# A minibinder against the Lj928 prophage protein, one side chain at a time

Our starting design was a 63-residue minibinder that laid its fourth strand alongside a strand of its target, the Lj928 prophage protein from Lactobacillus.

The target sequence: MKQINSIITLRHFEKDEPLIIYSPEYAEILSMRMLNKIAELSAYVYDDDSFYDLDKEMTYGSNSYIVDRKPSTYRNLYVNAKDIIMIQEAYIDLDNH

The starting design: MEVEIKFSENAILVVEEREHEGKTYFHLELFYKGIRIKTASLQPEKLDEVIEMYREAVKKLDQ

Predicted starting complex, target first:
Amino acid sequence: MKQINSIITLRHFEKDEPLIIYSPEYAEILSMRMLNKIAELSAYVYDDDSFYDLDKEMTYGSNSYIVDRKPSTYRNLYVNAKDIIMIQEAYIDLDNH
Amino acid sequence: MEVEIKFSENAILVVEEREHEGKTYFHLELFYKGIRIKTASLQPEKLDEVIEMYREAVKKLDQ
Repeated sequence: MKQINSIITLRHFEKDEPLIIYSPEYAEILSMRMLNKIAELSAYVYDDDSFYDLDKEMTYGSNSYIVDRKPSTYRNLYVNAKDIIMIQEAYIDLDNH
Repeated sequence: MEVEIKFSENAILVVEEREHEGKTYFHLELFYKGIRIKTASLQPEKLDEVIEMYREAVKKLDQ
């Protein structure tokens, strides 16, 4: 079973838009890590190691949601904490029907 | 310490200062029509940027 427990918005150096990372780690734990110079994050990825994009995969119904495609796995990243714009709570079950 | 910012008739942002191991960070909660719809934790230098991101999100919701 896979769950998104946090959403991390990172500053994207090469594009105008920030990068969105979906993580199995809880936001409270990541919030403490971002206070160090370097933060370790776990990020959900597709088979080709590109970052999972929940906006692309989620379909909302009237009272529910469906995740059309699940991430393949997650990978550890090390990011400069100054590049973390924010860490948001999420509790999204990727196996939801 | 908490501060409330009213974005619109439907939206309130609550900004709370927190501390961990001598370092300050902020925790934000966005309430829309009385329901907490977004949270964020962030370093102080990101505060203005994130407040504006949430203000823009409220503008879209209010449309």

Nothing was measured in a lab: the structures were predicted, and each effect was called by computation.

At the centre, binder S41 paired backbone to backbone with target I87, while binder A40, L42, V50 and Y54 gathered around target M86. Binder R36 and T39 met the end of that strand at target E89. Binder H20, K23 and Y25 covered a target helix bearing M32, M34 and L35. Finally, binder Q43 reached that helix from a loop, and K46 and E49, on the binder's own helix, added polar contacts.

## The binder's loop and the start of its helix

We begin with Q43Y, in the loop after the fourth strand. From the prediction, it seemed that this variant bound far less strongly than the parent sequence, by which I mean the best design so far. Binder Q43 had hydrogen-bonded to the backbone of target M34, and with tyrosine there was no reliable placement of the binder. Perhaps a rigid ring could not fit where the slender amide had reached.

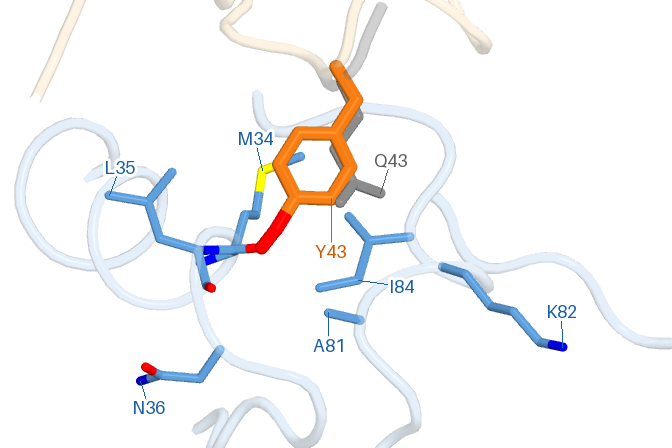
Q43Y near target M34 and K82, with the old side chain in gray, the new one in orange and target residues in blue. Throughout, dashed lines are the polar contacts of just the one model drawn; some don't hold up in repeat predictions, and the text doesn't count them.

The next trial combined K38R on the fourth strand with K46D on the helix. In silico, affinity declined steeply relative to the parent sequence. Binder K38 had no consistent partner, but K46 had hydrogen-bonded to the backbone of target K82 and I84 and rested against target I85. The variant's position was uncertain. Aspartate cannot donate hydrogen bonds as lysine does, which makes K46D a suspect, although the trial did not separate the mutations.

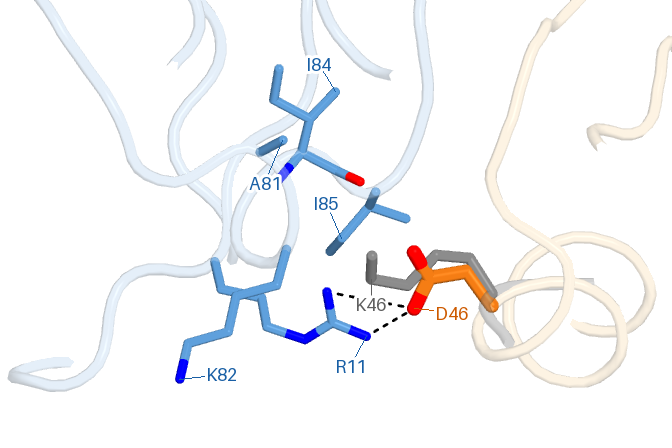
K46D beside target R11, K82, I84 and I85.

## Along the paired strands

Then came K38D alone. Toward this target, the variant was predicted to be a better binder than the parent sequence, and it was carried forward. Where lysine had made no lasting contact, aspartate hydrogen-bonded to target Q88, plausibly because a short carboxylate is well placed to accept a bond there. The neighbours adjusted too: binder T39's bond to the backbone of target E89 became a backbone-to-backbone one, while binder R36 lost its salt bridge to target E89 and binder Y54 eased off target M86.

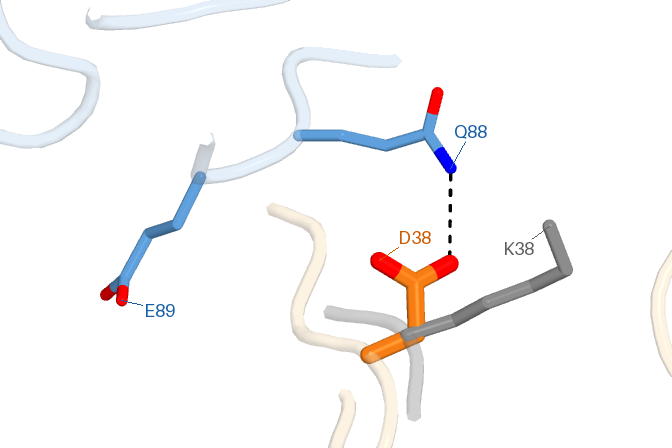
K38D next to target Q88 and E89.

S41E and Q43E went in together, on the fourth strand and the loop. The computed verdict was a large loss. Binder S41 had hydrogen-bonded to target S31 besides pairing with target I87, and binder Q43 had both bonded to and leaned on target M34. No dependable complex emerged. Partly burying charge beside those hydrophobic side chains would probably be costly, but either glutamate could have been responsible.

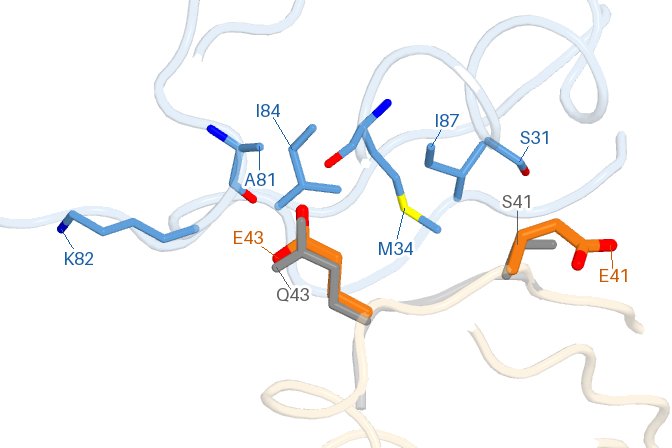
S41E and Q43E, laid onto the earlier design's pose, near target S31, M34 and I87.

## Around target M86

Now note V50F, on the binder's helix: predicted binding went far down. Valine had sat against target M86, whereas the phenylalanine variant could not be placed with any certainty. Both residues are hydrophobic, so the likely trouble was size, with little room for a ring between the helix and the target strand.

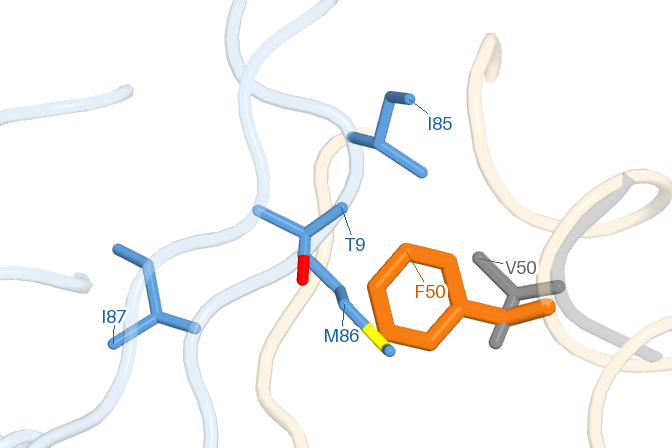
V50F, overlaid on the earlier design's pose, with target I85, M86 and I87.

A40L approached the same spot from the fourth strand. This variant appeared, as modelled, to bind much less strongly than the parent sequence. Alanine's methyl group had touched target M86, and leucine left the binding arrangement unresolved. I would again infer crowding, since a larger side chain here could hold the paired strands apart.

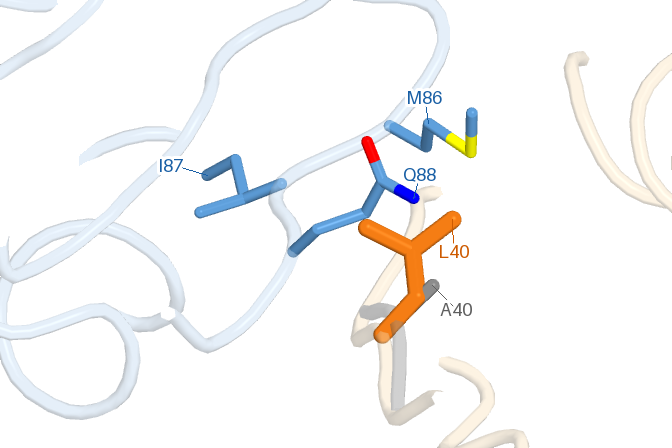
A40L, set onto the earlier design's pose, facing target M86, I87 and Q88.

## The target's exposed backbone

K23I and K46I replaced a lysine on the third strand and another on the helix. Computed affinity fell sharply relative to the parent sequence. Each lysine had done two jobs: binder K23 lay against target L35 and bonded to its backbone, while binder K46 lay against target I85 and bonded to the backbone of target K82 and I84. The variant had no trustworthy pose. Isoleucine offers carbon surface but no side-chain donor, which may have mattered at either site or both.

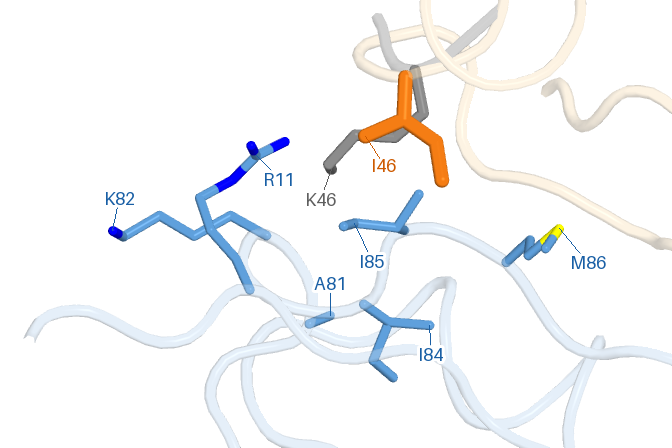
K46I, laid onto the earlier design's pose, near target K82, I84 and I85.

T39S and L42P both fell on the fourth strand. Against the target, this variant was expected to be a far worse binder than the parent sequence. Binder T39 had paired with and rested on target E89, and binder L42 had touched target M86; the new contacts could not be read reliably. Proline lacks a backbone NH and tends to distort strands, so I suspect it, though serine was never tested alone.

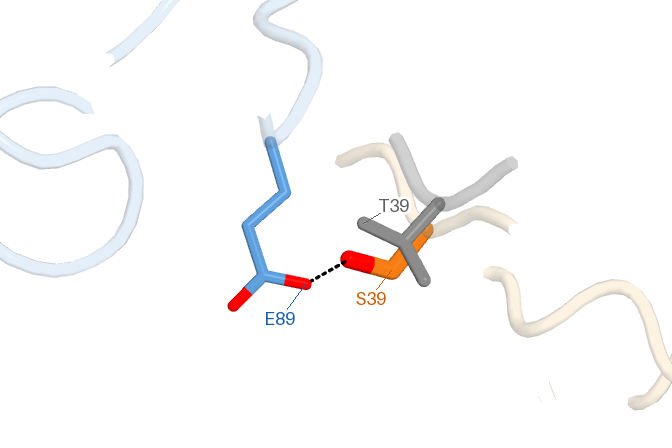
T39S beside target E89.

## Facing the target helix

H20F on the second strand was tried with S41V on the fourth. The predicted verdict was a gain, and both joined K38D in the parent sequence. Binder F20 covered target M32 and L35, as histidine had, but with a less polar ring. Binder V41 kept the backbone pairing with target I87 and traded serine's hydrogen bond for packing against target S31, M34 and I87. Binder D38 and A40 also settled against target Q88. Both mutations plausibly suited this greasy surface, and we cannot divide the credit.

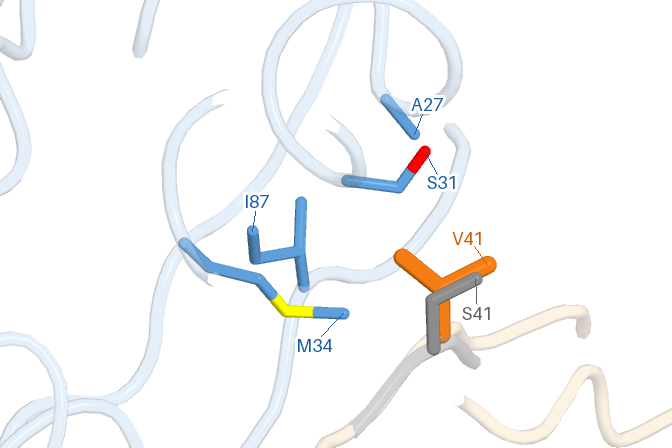
S41V among target A27, S31, M34 and I87.

A note on Y25G, in the third strand: modelled binding dropped a long way. The tyrosine had spanned target S31, M34 and L35, and without it the binder found no convincing seat. Glycine removed that broad contact surface and may also have loosened the binder's own sheet.

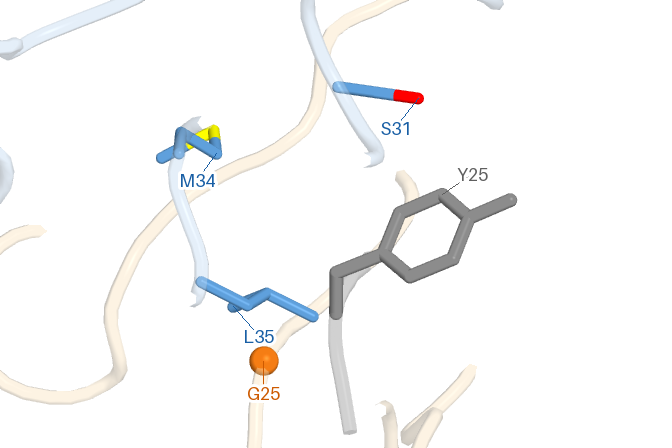
Y25G opposite target S31, M34 and L35.

Next, Q43K in the loop was paired with Y54L in the helix. The prediction suggested much weaker binding than for the parent sequence. Lysine still touched target M34 but lacked glutamine's hydrogen bond to its backbone. Binder Y54 had only grazed target M86 and Q88, and leucine made no regular contact. Elsewhere, binder K46 came close to the like charge of target R11, and binder D38 stopped resting on target Q88. Any of these changes could have contributed.

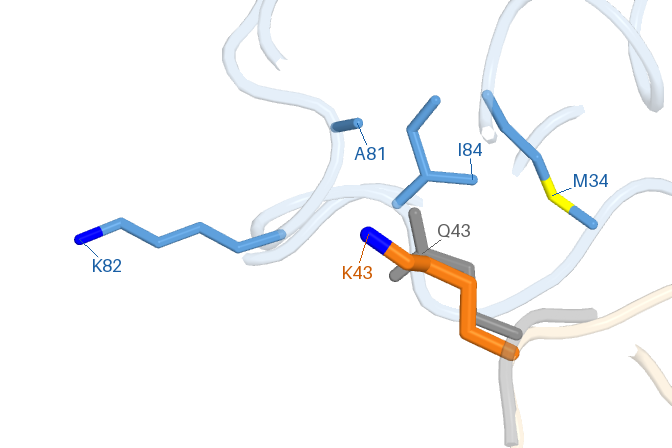
Q43K near target M34, A81, K82 and I84.

## Beside target Q88 and E89

D38G took us back to the fourth strand. In silico, affinity sank well below that of the parent sequence. Aspartate had bonded to and lain against target Q88, and the glycine variant gave no clear binding mode. Even the original lysine had allowed a defined complex without that bond, so extra backbone flexibility may have added to the cost.

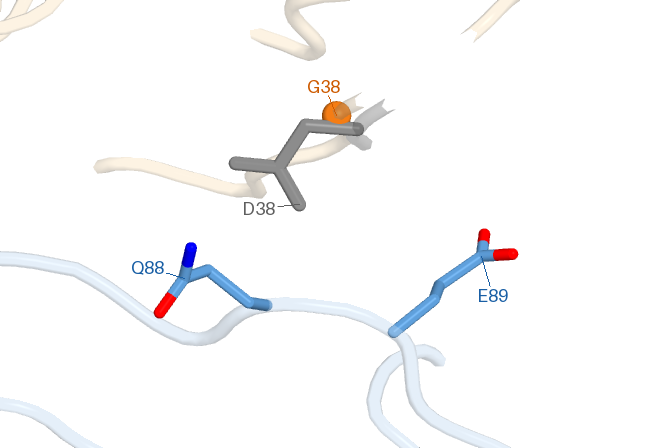
D38G, overlaid on the earlier design's pose, by target Q88 and E89.

One position along came T39A. For this target, the variant was computed to be a better binder than the parent sequence, so the mutation was kept. Alanine preserved both the backbone pairing and the packing with target E89. Meanwhile, binder H27 gained a hydrogen bond to that glutamate, and binder R36 recovered its salt bridge to it. The smaller side chain may have given target E89 room to reach these partners.

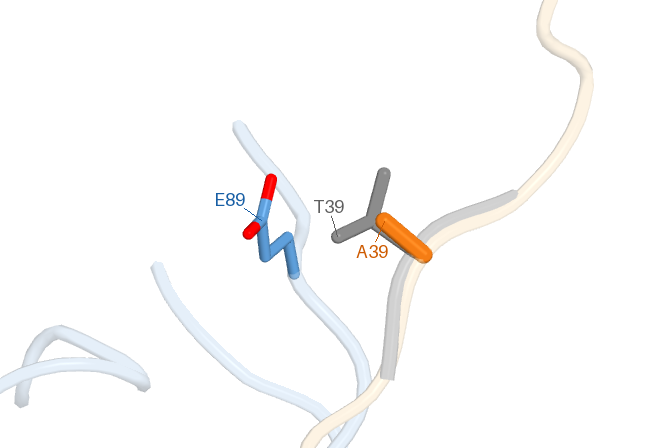
T39A alongside target E89.

A39K was then combined with Q43W in the loop. The modelled verdict was a heavy loss. Binder A39 had fitted against target E89 and binder Q43 against target M34, but this variant's placement was too doubtful to interpret. You might expect lysine to suit a glutamate, yet any such benefit did not rescue the pair. Added bulk at either position could explain the result.

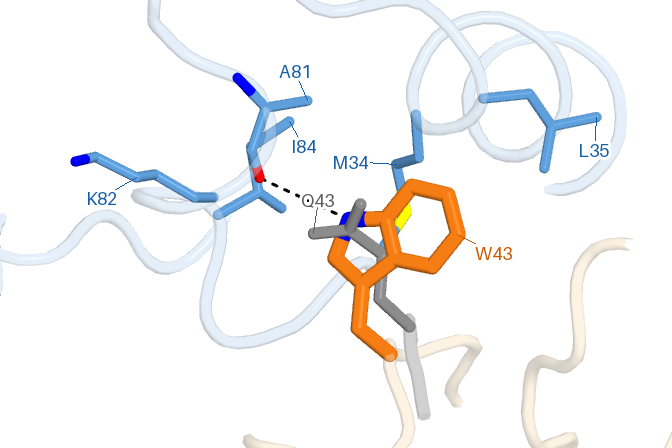
Q43W near target M34, L35 and K82.

As for A39P on its own, expected binding went down sharply. Like alanine, proline touched target E89 and kept a backbone hydrogen bond with it, presumably through its carbonyl. The losses lay elsewhere: binder H27 no longer bonded to target E89, nor binder D38 to target Q88, and binder Y25 slipped off target S31. Proline's constrained ring may have shifted the sheet enough to misalign these residues.

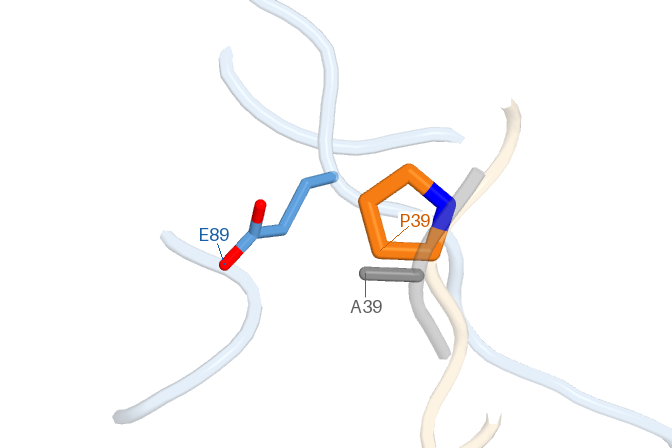
A39P next to target E89.

## The flanks, at target L35 and Q88

F20W on the second strand came with D38N on the fourth. It seemed from the prediction that this variant bound less strongly than the parent sequence. Tryptophan still covered target M32 and L35, asparagine still bonded to target Q88, and binder K46 even gained a bond to the backbone of target I84. The contacts therefore did not explain the decline, and neither mutation can be singled out.

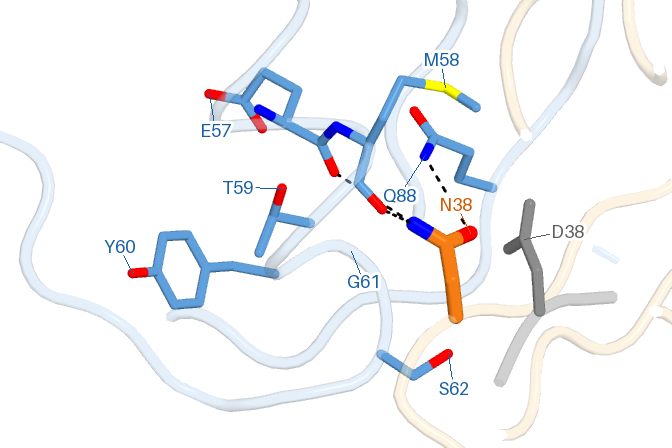
D38N with target Q88 and the target stretch from E57 to S62.

F20V put a smaller side chain on the second strand. Its computed affinity declined relative to the parent sequence. Phenylalanine had lain across target M32 and L35, while valine only brushed them. Binder D38 regained its packing against target Q88, but that apparently did not make up for valine's shorter reach.

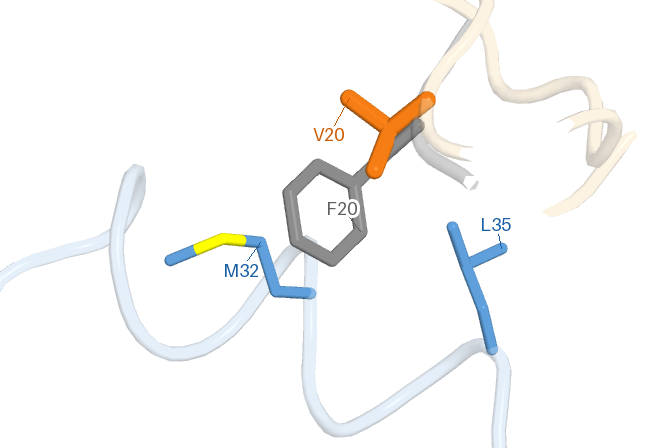
F20V opposite target M32 and L35.

## The whole interface

The best design overall carried H20F, K38D, T39A and S41V. It was predicted to bind far better than the start, with a confidently modelled interface.

Its sequence: MEVEIKFSENAILVVEEREFEGKTYFHLELFYKGIRIDAAVLQPEKLDEVIEMYREAVKKLDQ

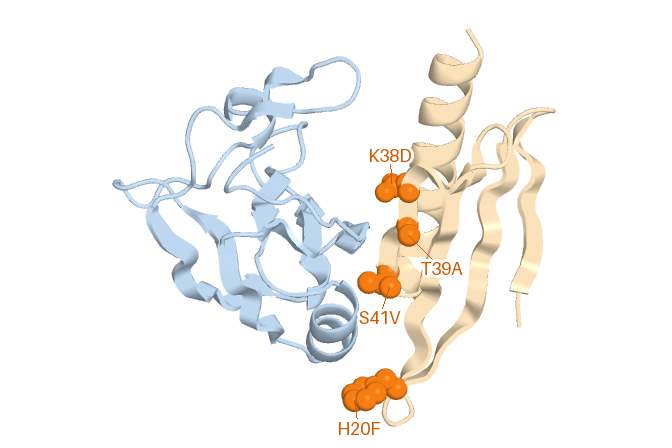
The whole final complex, with the target in pale blue, the binder in pale orange and the side chains that differ from the start as orange spheres.

So what does this target want? The predictions favored an undistorted binder strand paired with target I87 and E89, carrying compact side chains: alanine at 39 and 40, and valine at 41, though valine was only tested together with F20. They favored aspartate at 38 for target Q88, with binder H27 and R36 free to reach target E89. Around target M86, the best design kept leucine at 42 and a modest valine at 50.

Over the target helix, the predictions favored aromatic cover from binder F20 and Y25. The best design also retained binder K23, Q43 and K46 as hydrogen-bond partners for the target's backbone, and binder E49 for a salt bridge with target R11. Every variant that replaced binder Q43 or K46 fared far worse, although most carried a second mutation.

As for what to avoid, single mutations argued against extra bulk at binder positions 40 and 50, tyrosine at 43, glycine at 25 or 38, proline at 39 and a short side chain at 20. Paired mutations also cast doubt on glutamate at 41 and proline at 42. In short, the predictions favored compact residues where the strands meet, rings over the target helix, and polar groups where the target offers hydrogen bonds.